The target is a metal-dependent transcriptional regulator from Thermoprotei, and the stretch used here may be a single domain of it.

Target sequence: MILRLTKRYLEYLVAVHAEEYEGIARLYRIAERLGVKLPSARKTLKELETLGLVLRFPGRGYKLTRAGKEVYRKFIWKHRILETYLCRFLNFSPEEACECASHFDAYIPEEVIGRMCELMGHPPSCPHGYEIPHVDHGGEEE

Starting binder sequence: DEDEIRELEREFRAELRRILERGGRGARQAAMSLAGEFLRRLDQQAEQELERATRRERRRIIREYADAAFNLILIFLILFALFRRRRRRN

Folding the sequences together gives this model.
Amino acid sequence: MILRLTKRYLEYLVAVHAEEYEGIARLYRIAERLGVKLPSARKTLKELETLGLVLRFPGRGYKLTRAGKEVYRKFIWKHRILETYLCRFLNFSPEEACECASHFDAYIPEEVIGRMCELMGHPPSCPHGYEIPHVDHGGEEE
Amino acid sequence: DEDEIRELEREFRAELRRILERGGRGARQAAMSLAGEFLRRLDQQAEQELERATRRERRRIIREYADAAFNLILIFLILFALFRRRRRRN
């Protein structure tokens, strides 16, 4: 399904990034992190390879492409900005904000997240203390 | 289909409002669970329409359902903001 597939793809990019030990994320570690079976992970990673978001190294594993890293950073930015917004303006706890943001993050337009980011003065970290990677916003939003 | 999307949005708004009016310690978790459920329902409807769609129709259907998903998120944020203000007055 398109909307669920988009969220699933983004979760895989996060997993590949997190499991890149010495630059290569192994299939079994990606599958274990995501709680999915190896055939399912292999299929999704092949789809991501076709989209140009991951590179496969036969017999070794996977790595994010430059495009894959850009998509990953934008997704993490959206998630963490949304968490911060929920905590600051809607009085969510950090844990509740993370759960809520996980439902919404793949679906919120980048422009809306950008407005939230500006409203909050480009917060450097999320409620859990993790760095918020900021996308370049050099004037395209006018 | 547009009529089904509007009905789903209306249903979501009504159910979310009831949760927030009732309030309580579990209201926030119930609201988040409701949002997740309705986003999943949108995903299912989109999948069904895309299975029957021509290539020309697919982009329109994707946009329509993406807009619907965002509308659910807006409803969630707006209602939470409104009920947060009410709680402060009480």

Every structure and every binding outcome described below was computed by a model, and nothing was measured in a laboratory.

Trial 1 made four swaps in the parent sequence, at this point the starting binder: Glu47Asp, Leu50His, Phe70Tyr and Leu77Val. Log entry: mutant = all four, reference = the parent sequence, result = predicted to be far worse. In the parent, Glu47 and Leu50 on the binder's second helix lay against the target's Met1 and Ile2, while Phe70 on the third helix covered Pro109 and Val112. Leu77 made only light contact with the target. With the swaps in place, the model could no longer settle the binder on the target. Three of the four made a side chain smaller or more polar, which may have weakened a greasy contact surface, but the trial can't say which swap mattered. The parent stayed as it was.

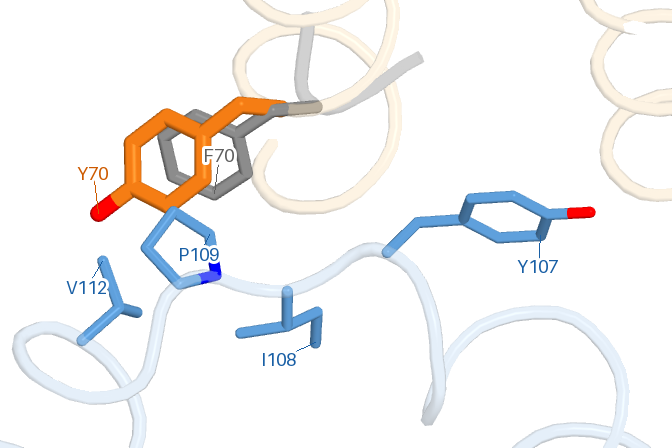
Phe70Tyr on the binder near the target's Tyr107, Ile108, Pro109 and Val112, with the old side chain gray, the new one orange and the target's residues blue. Each close-up shows one of several predicted models, with close polar atoms joined by dashes; the discussion ignores those that don't recur across predictions.

Trial 2 made one swap, Leu77Tyr. It is worth a look, because it was predicted to impair binding to the target severely. Leu77, on the third helix, only grazed the target's Tyr85, Leu86, Leu90 and Met116, yet with tyrosine there the predicted placement became unreliable. Tyrosine is bulkier and more polar than leucine, so it may have fitted poorly beside these mostly greasy neighbors. Contacts this light don't fully account for so large a loss. Leu77 was kept.

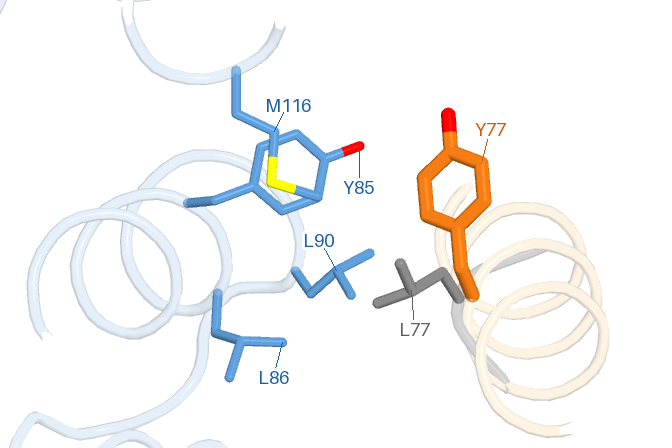
Leu77Tyr on the binder, with the target's Tyr85, Leu86, Leu90 and Met116.

Trial 3 tested Arg28Tyr. Versus the parent sequence, the variant was predicted to bind far worse. Arg28, on the second helix, had been busy: its side chain hydrogen-bonded to the backbone of the target's Leu90 and Asn91, rested against Phe92 and formed a salt bridge with Glu96. None of this could be confidently modelled with tyrosine. The likeliest reason is charge, since tyrosine is neutral and can't pair with the negative Glu96. Arg28 remained in the parent.

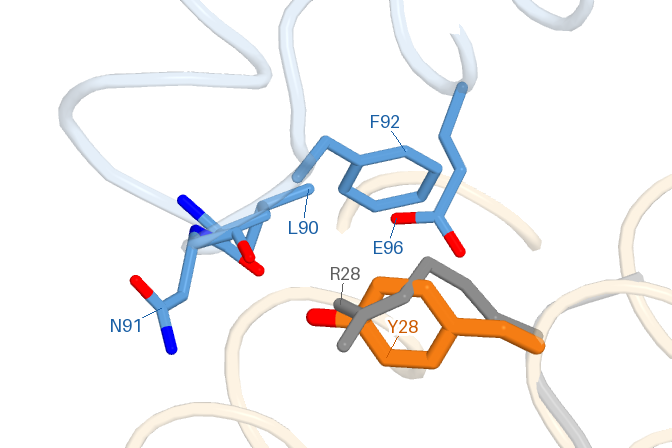
Arg28Tyr on the binder, beside the target's Leu90, Asn91, Phe92 and Glu96.

Trial 4 tested Leu50Val, a change from one greasy side chain to a smaller one. In the model's estimate, it seemed to diminish affinity greatly. Leu50 sat on the second helix against the target's Ile2, and the valine variant had no dependable predicted placement. Valine is shorter, so it may have filled the space near Ile2 less well, although one lost contact is a thin explanation for such a large drop. The swap was not carried forward.

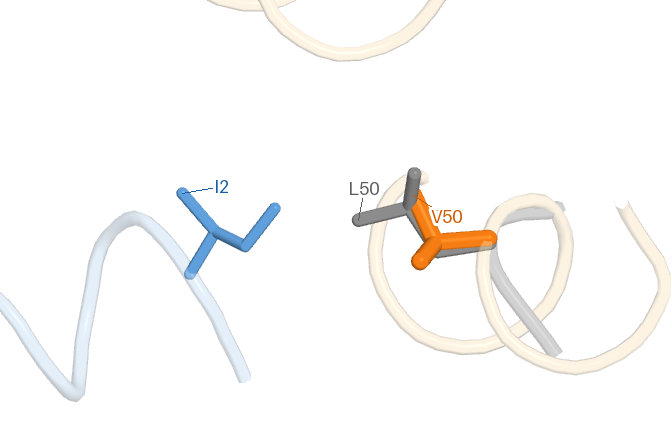
Leu50Val on the binder, facing the target's Ile2.

Trial 5 combined Ala46Leu, Ile62Met, Phe70Ile and Phe80Arg. Predicted binding of the binder to the target, given these four, dropped sharply. In the parent, Ala46 had no lasting contact with the target, Ile62 met Ile2, Phe70 covered Pro109 and Val112, and Phe80 nestled against Leu90 and Phe92. Afterwards no trustworthy arrangement emerged. Phe80Arg is a plausible contributor, because it put a positive charge where an aromatic ring had met greasy residues, but the four were never separated. The parent was unchanged.

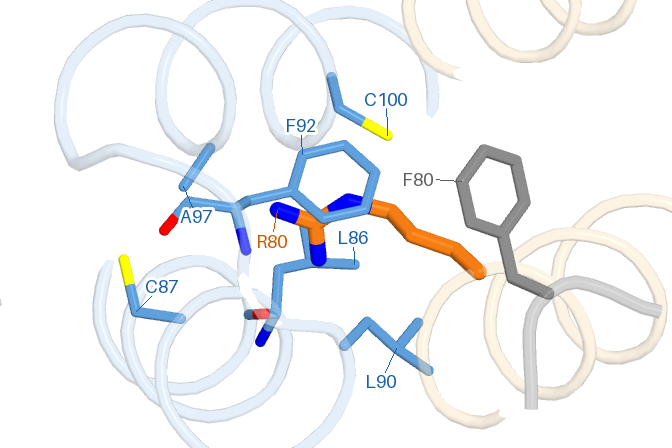
Phe80Arg on the binder, with the target's Leu86, Cys87, Leu90, Phe92, Ala97 and Cys100.

Trial 6 paired two neighboring swaps on the second helix, Arg28Lys and Gln29Arg. Predicted binding after them was better than that of the parent sequence. Lys28 kept the salt bridge with the target's Glu96 and the hydrogen bond to the backbone of Asn91, but gave up the contacts with Leu90 and Phe92. At position 29, a hydrogen bond to Glu99 became a salt bridge. Elsewhere, the binder's Asp43 lost its contact with Met1. Added positive charge facing Glu99 may have helped, though the pair was tested together. Both swaps entered the parent.

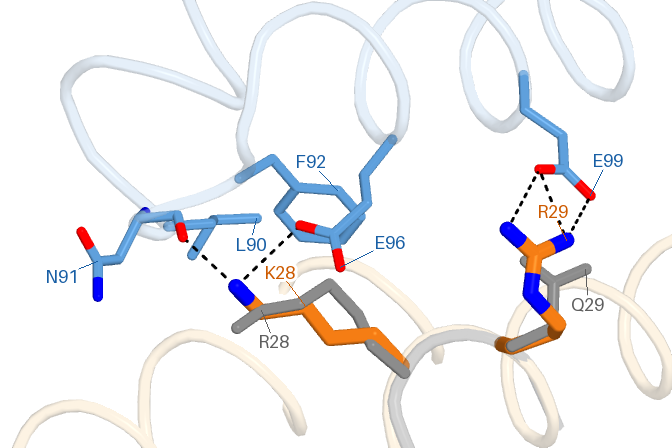
Arg28Lys and Gln29Arg on the binder, near the target's Leu90, Asn91, Phe92, Glu96 and Glu99.

Trial 7 tested Met32Ile on the second helix. Log entry: mutant = Met32Ile, reference = the parent sequence, result = predicted to be better. Met32 had rested against the target's Phe92, Glu99 and Cys100. Ile32 kept all three neighbors and also met Glu96. Both side chains are uncharged and greasy, so the character of the spot was preserved, and one extra contact explains the gain only in part. Ile32 joined the parent.

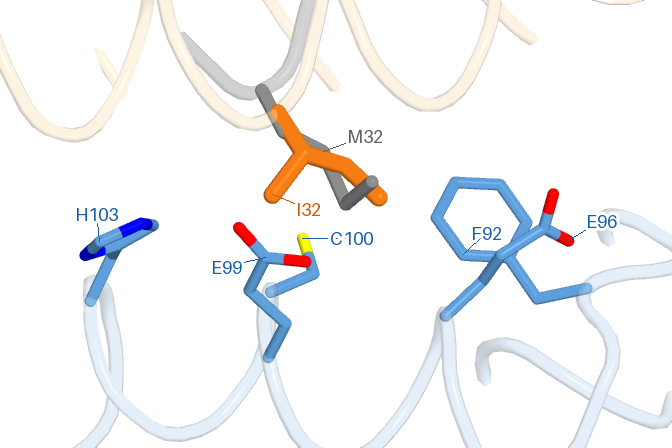
Met32Ile on the binder, among the target's Phe92, Glu96, Glu99, Cys100 and His103.

Trial 8 tested Ile73Thr on the third helix. It is worth a look, because it was predicted to impair binding to the target. Ile73 had lain against the target's Phe104, Tyr107 and Ile108, whereas Thr73 kept only Phe104 and Ile108. The binder's Phe70 also lost its contact with Ile108, while the backbone of Ile32 gained a hydrogen bond to His103. Threonine is smaller and more polar than isoleucine, which probably made it a weaker partner for this greasy patch. Ile73 stayed.

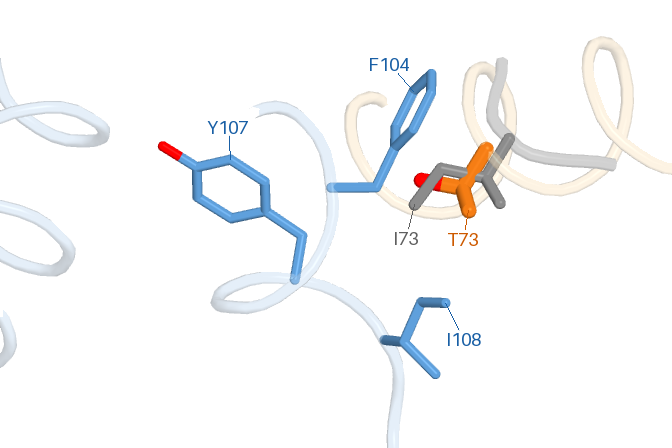
Ile73Thr on the binder, against the target's Phe104, Tyr107 and Ile108.

Trial 9 returned to position 50 with Leu50Lys. Versus the parent sequence, it was predicted to bind far worse. By this stage Leu50 no longer had a lasting contact with the target, yet lysine still left the model without a believable bound arrangement. Lysine brings a positive charge to a position that had been greasy, and that may be the cause, but the listed contacts don't explain the result. Leu50 was retained.

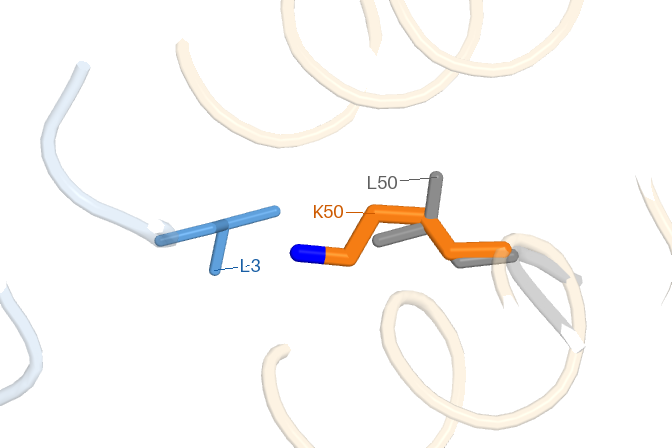
Leu50Lys on the binder, near the target's Leu3.

Trial 10 combined Asp43Pro, Arg63Gln, Phe70Leu and Ala81Ile. Together they seemed to diminish predicted affinity greatly. Asp43 had lightly met the target's Leu3 and Tyr107, Arg63 had no steady contact, Phe70 covered Ile108, Pro109 and Val112, and Ala81 just reached Leu90. The combined variant gave no reliable placement. Proline tends to disrupt helices, and position 43 lies in one, so Asp43Pro is a reasonable suspect, though not an isolated one. None of the four was kept.

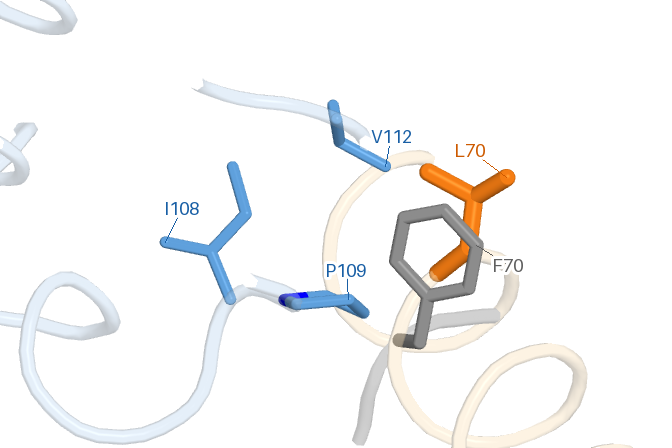
Phe70Leu on the binder, beside the target's Ile108, Pro109 and Val112.

Trial 11 combined Ile32Glu, Leu39Glu, Asp43Glu and Phe76Val. Predicted binding of the binder to the target, given this set, dropped sharply. Ile32 had been in contact with the target's Phe92, Glu96, Glu99 and Cys100; Leu39 with His103, Phe104 and Tyr107; and Phe76 with Phe92, Cys100 and Phe104. Asp43 made only light contact. No confident complex was modelled afterwards. Ile32Glu would have set a negative charge beside two of the target's glutamates, a likely source of repulsion, but the trial can't assign the blame. The parent stood.

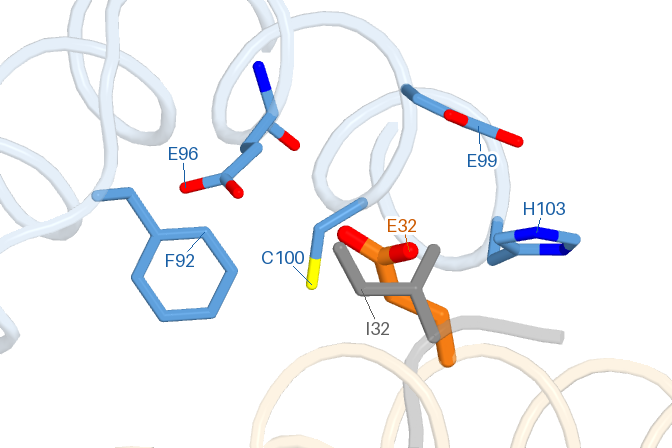
Ile32Glu on the binder, near the target's Phe92, Glu96, Glu99, Cys100 and His103.

Trial 12 paired Lys28Arg with Leu50Ile. Predicted binding after the two swaps was on par with that of the parent sequence. Arg28 kept the salt bridge with the target's Glu96 and the contact with Phe92, but not the hydrogen bond to the backbone of Asn91. Position 50 had no steady target contact before or after. The shared positive charge of lysine and arginine probably explains why position 28 tolerated the exchange. The parent kept Lys28 and Leu50.

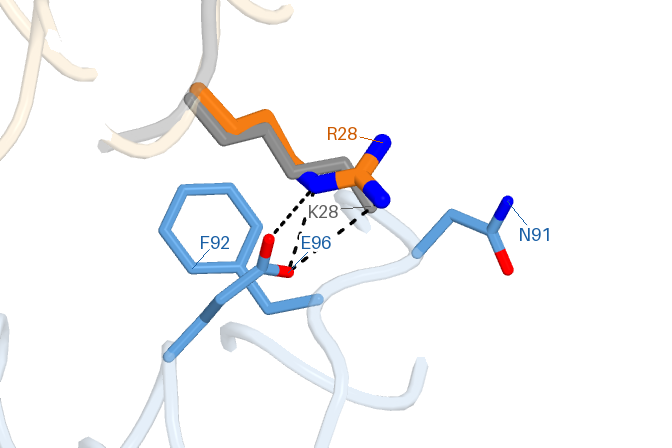
Lys28Arg on the binder, with the target's Asn91, Phe92 and Glu96.

Trial 13 tested Ala66Gln on the third helix. Log entry: mutant = Ala66Gln, reference = the parent sequence, result = predicted to be about equivalent. Ala66 had no lasting contact with the target, and Gln66 managed only a light one with Leu3. Meanwhile, the binder's Phe70 lost its contact with Ile108. A polar side chain brushing a greasy one probably adds little. Ala66 was kept.

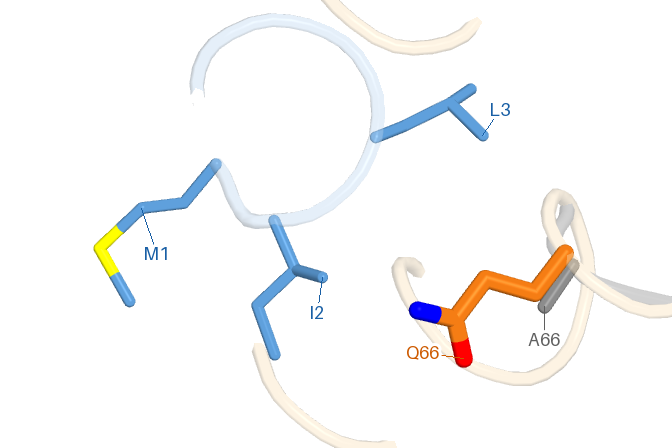
Ala66Gln on the binder, near the target's Met1, Ile2 and Leu3.

Trial 14 put a charged side chain at the same position, Ala66Glu. It is worth a look, because it was predicted to leave binding to the target about where it was. Glu66, too, made slight contact with Leu3. The binder's Asp43 now met the target's Leu3 and Arg4 and formed a salt bridge with Arg4, yet no clear gain was predicted. The contacts alone don't explain why. Ala66 again remained.

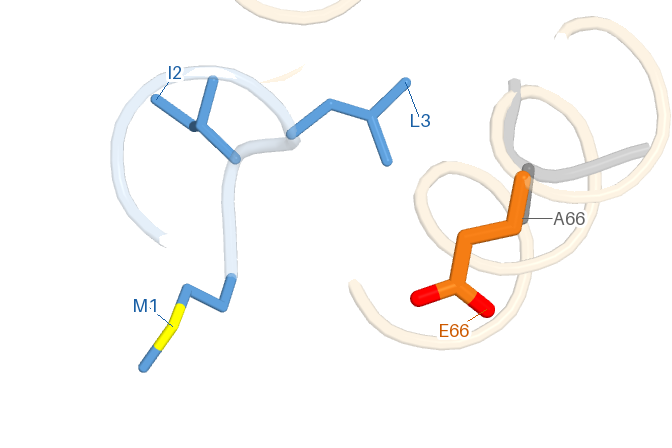
Ala66Glu on the binder, near the target's Met1, Ile2 and Leu3.

Trial 15 combined Leu39Ile, Asp43Glu, Ala66Gln and Ile73Thr. Versus the parent sequence, the variant was predicted to bind better. Ile39 held on to the target's Phe104 and Tyr107 but left His103. Glu43 lay against Arg4 and hydrogen-bonded to Tyr107, where Asp43 had made only light contact with Leu3 and Tyr107. Gln66 touched Leu3 lightly, and Thr73 kept Phe104 and Ile108 without Tyr107. Glutamate is longer than aspartate, which may have helped it reach these partners, but the gain belongs to the set. All four swaps entered the parent.

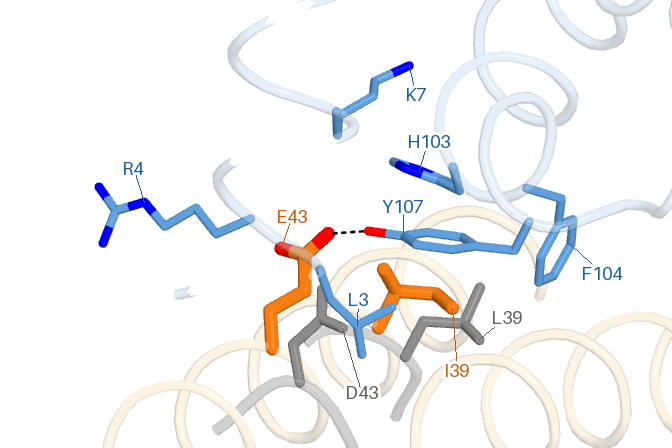
Leu39Ile and Asp43Glu on the binder, among the target's Leu3, Arg4, Lys7, His103, Phe104 and Tyr107.

Trial 16 tested Arg84Gln near the end of the third helix. It seemed to leave predicted affinity intact. Arg84 had hydrogen-bonded to the backbone of the target's Phe89 and rested against Leu90, and Gln84 did both as well. Both side chains are polar, so the positive charge was probably not essential here. Arg84 stayed in the parent.

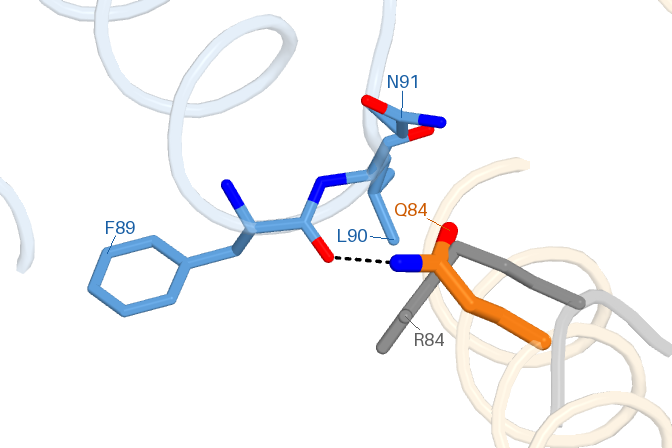
Arg84Gln on the binder, with the target's Phe89, Leu90 and Asn91.

The overall best was therefore the design from trial 15, predicted to bind far better than the starting binder, with a confidently modelled interface.

Final binder sequence: DEDEIRELEREFRAELRRILERGGRGAKRAAISLAGEFIRRLEQQAEQELERATRRERRRIIREYQDAAFNLTLIFLILFALFRRRRRRN

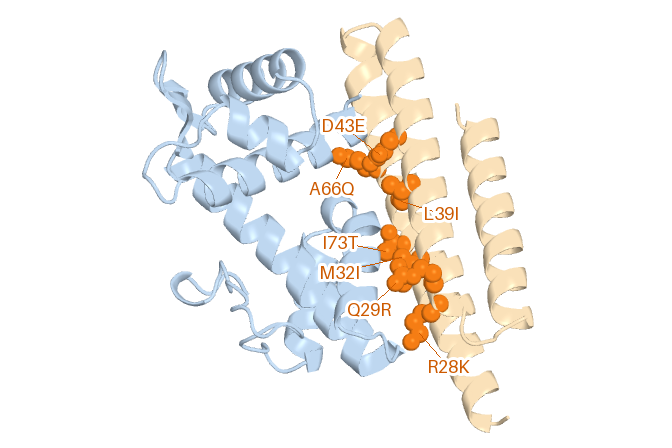
The whole final complex, with the target in pale blue, the binder in pale orange and the side chains that differ from the start as orange spheres.

The predictions favor a binder that lays two helices against a largely greasy surface with charged residues at its edge. Positions 32, 39, 76 and 80 carry much of the contact with the target's Phe92, Cys100, Phe104 and Tyr107, and they call for greasy or aromatic side chains. Isoleucine did well at 32 when tested alone; at 39 it arrived within a successful set. Charged swaps at 32, 39 and 80 appeared only in sets that failed, so avoiding them is sensible rather than proven.

Position 28 wants a positive charge facing Glu96: lysine and arginine looked interchangeable, while tyrosine failed alone. Arginine at 29 came with a gain, but its salt bridge with Glu99 is absent from the final predicted interface, so its value is less certain. Position 43 may suit glutamate, near Arg4 and Tyr107, though glutamate there appeared in both a failed and a successful set.

Position 50, near Ile2, is best left greasy: valine and lysine each failed alone, and isoleucine was tolerated alongside another swap. Leucine is the safe choice at 77, and phenylalanine at 70, where every replacement failed but always in company. Position 73 depends on context, since threonine hurt alone yet belonged to the best set. Positions 66 and 84 are forgiving, and the polar swaps tried there changed little.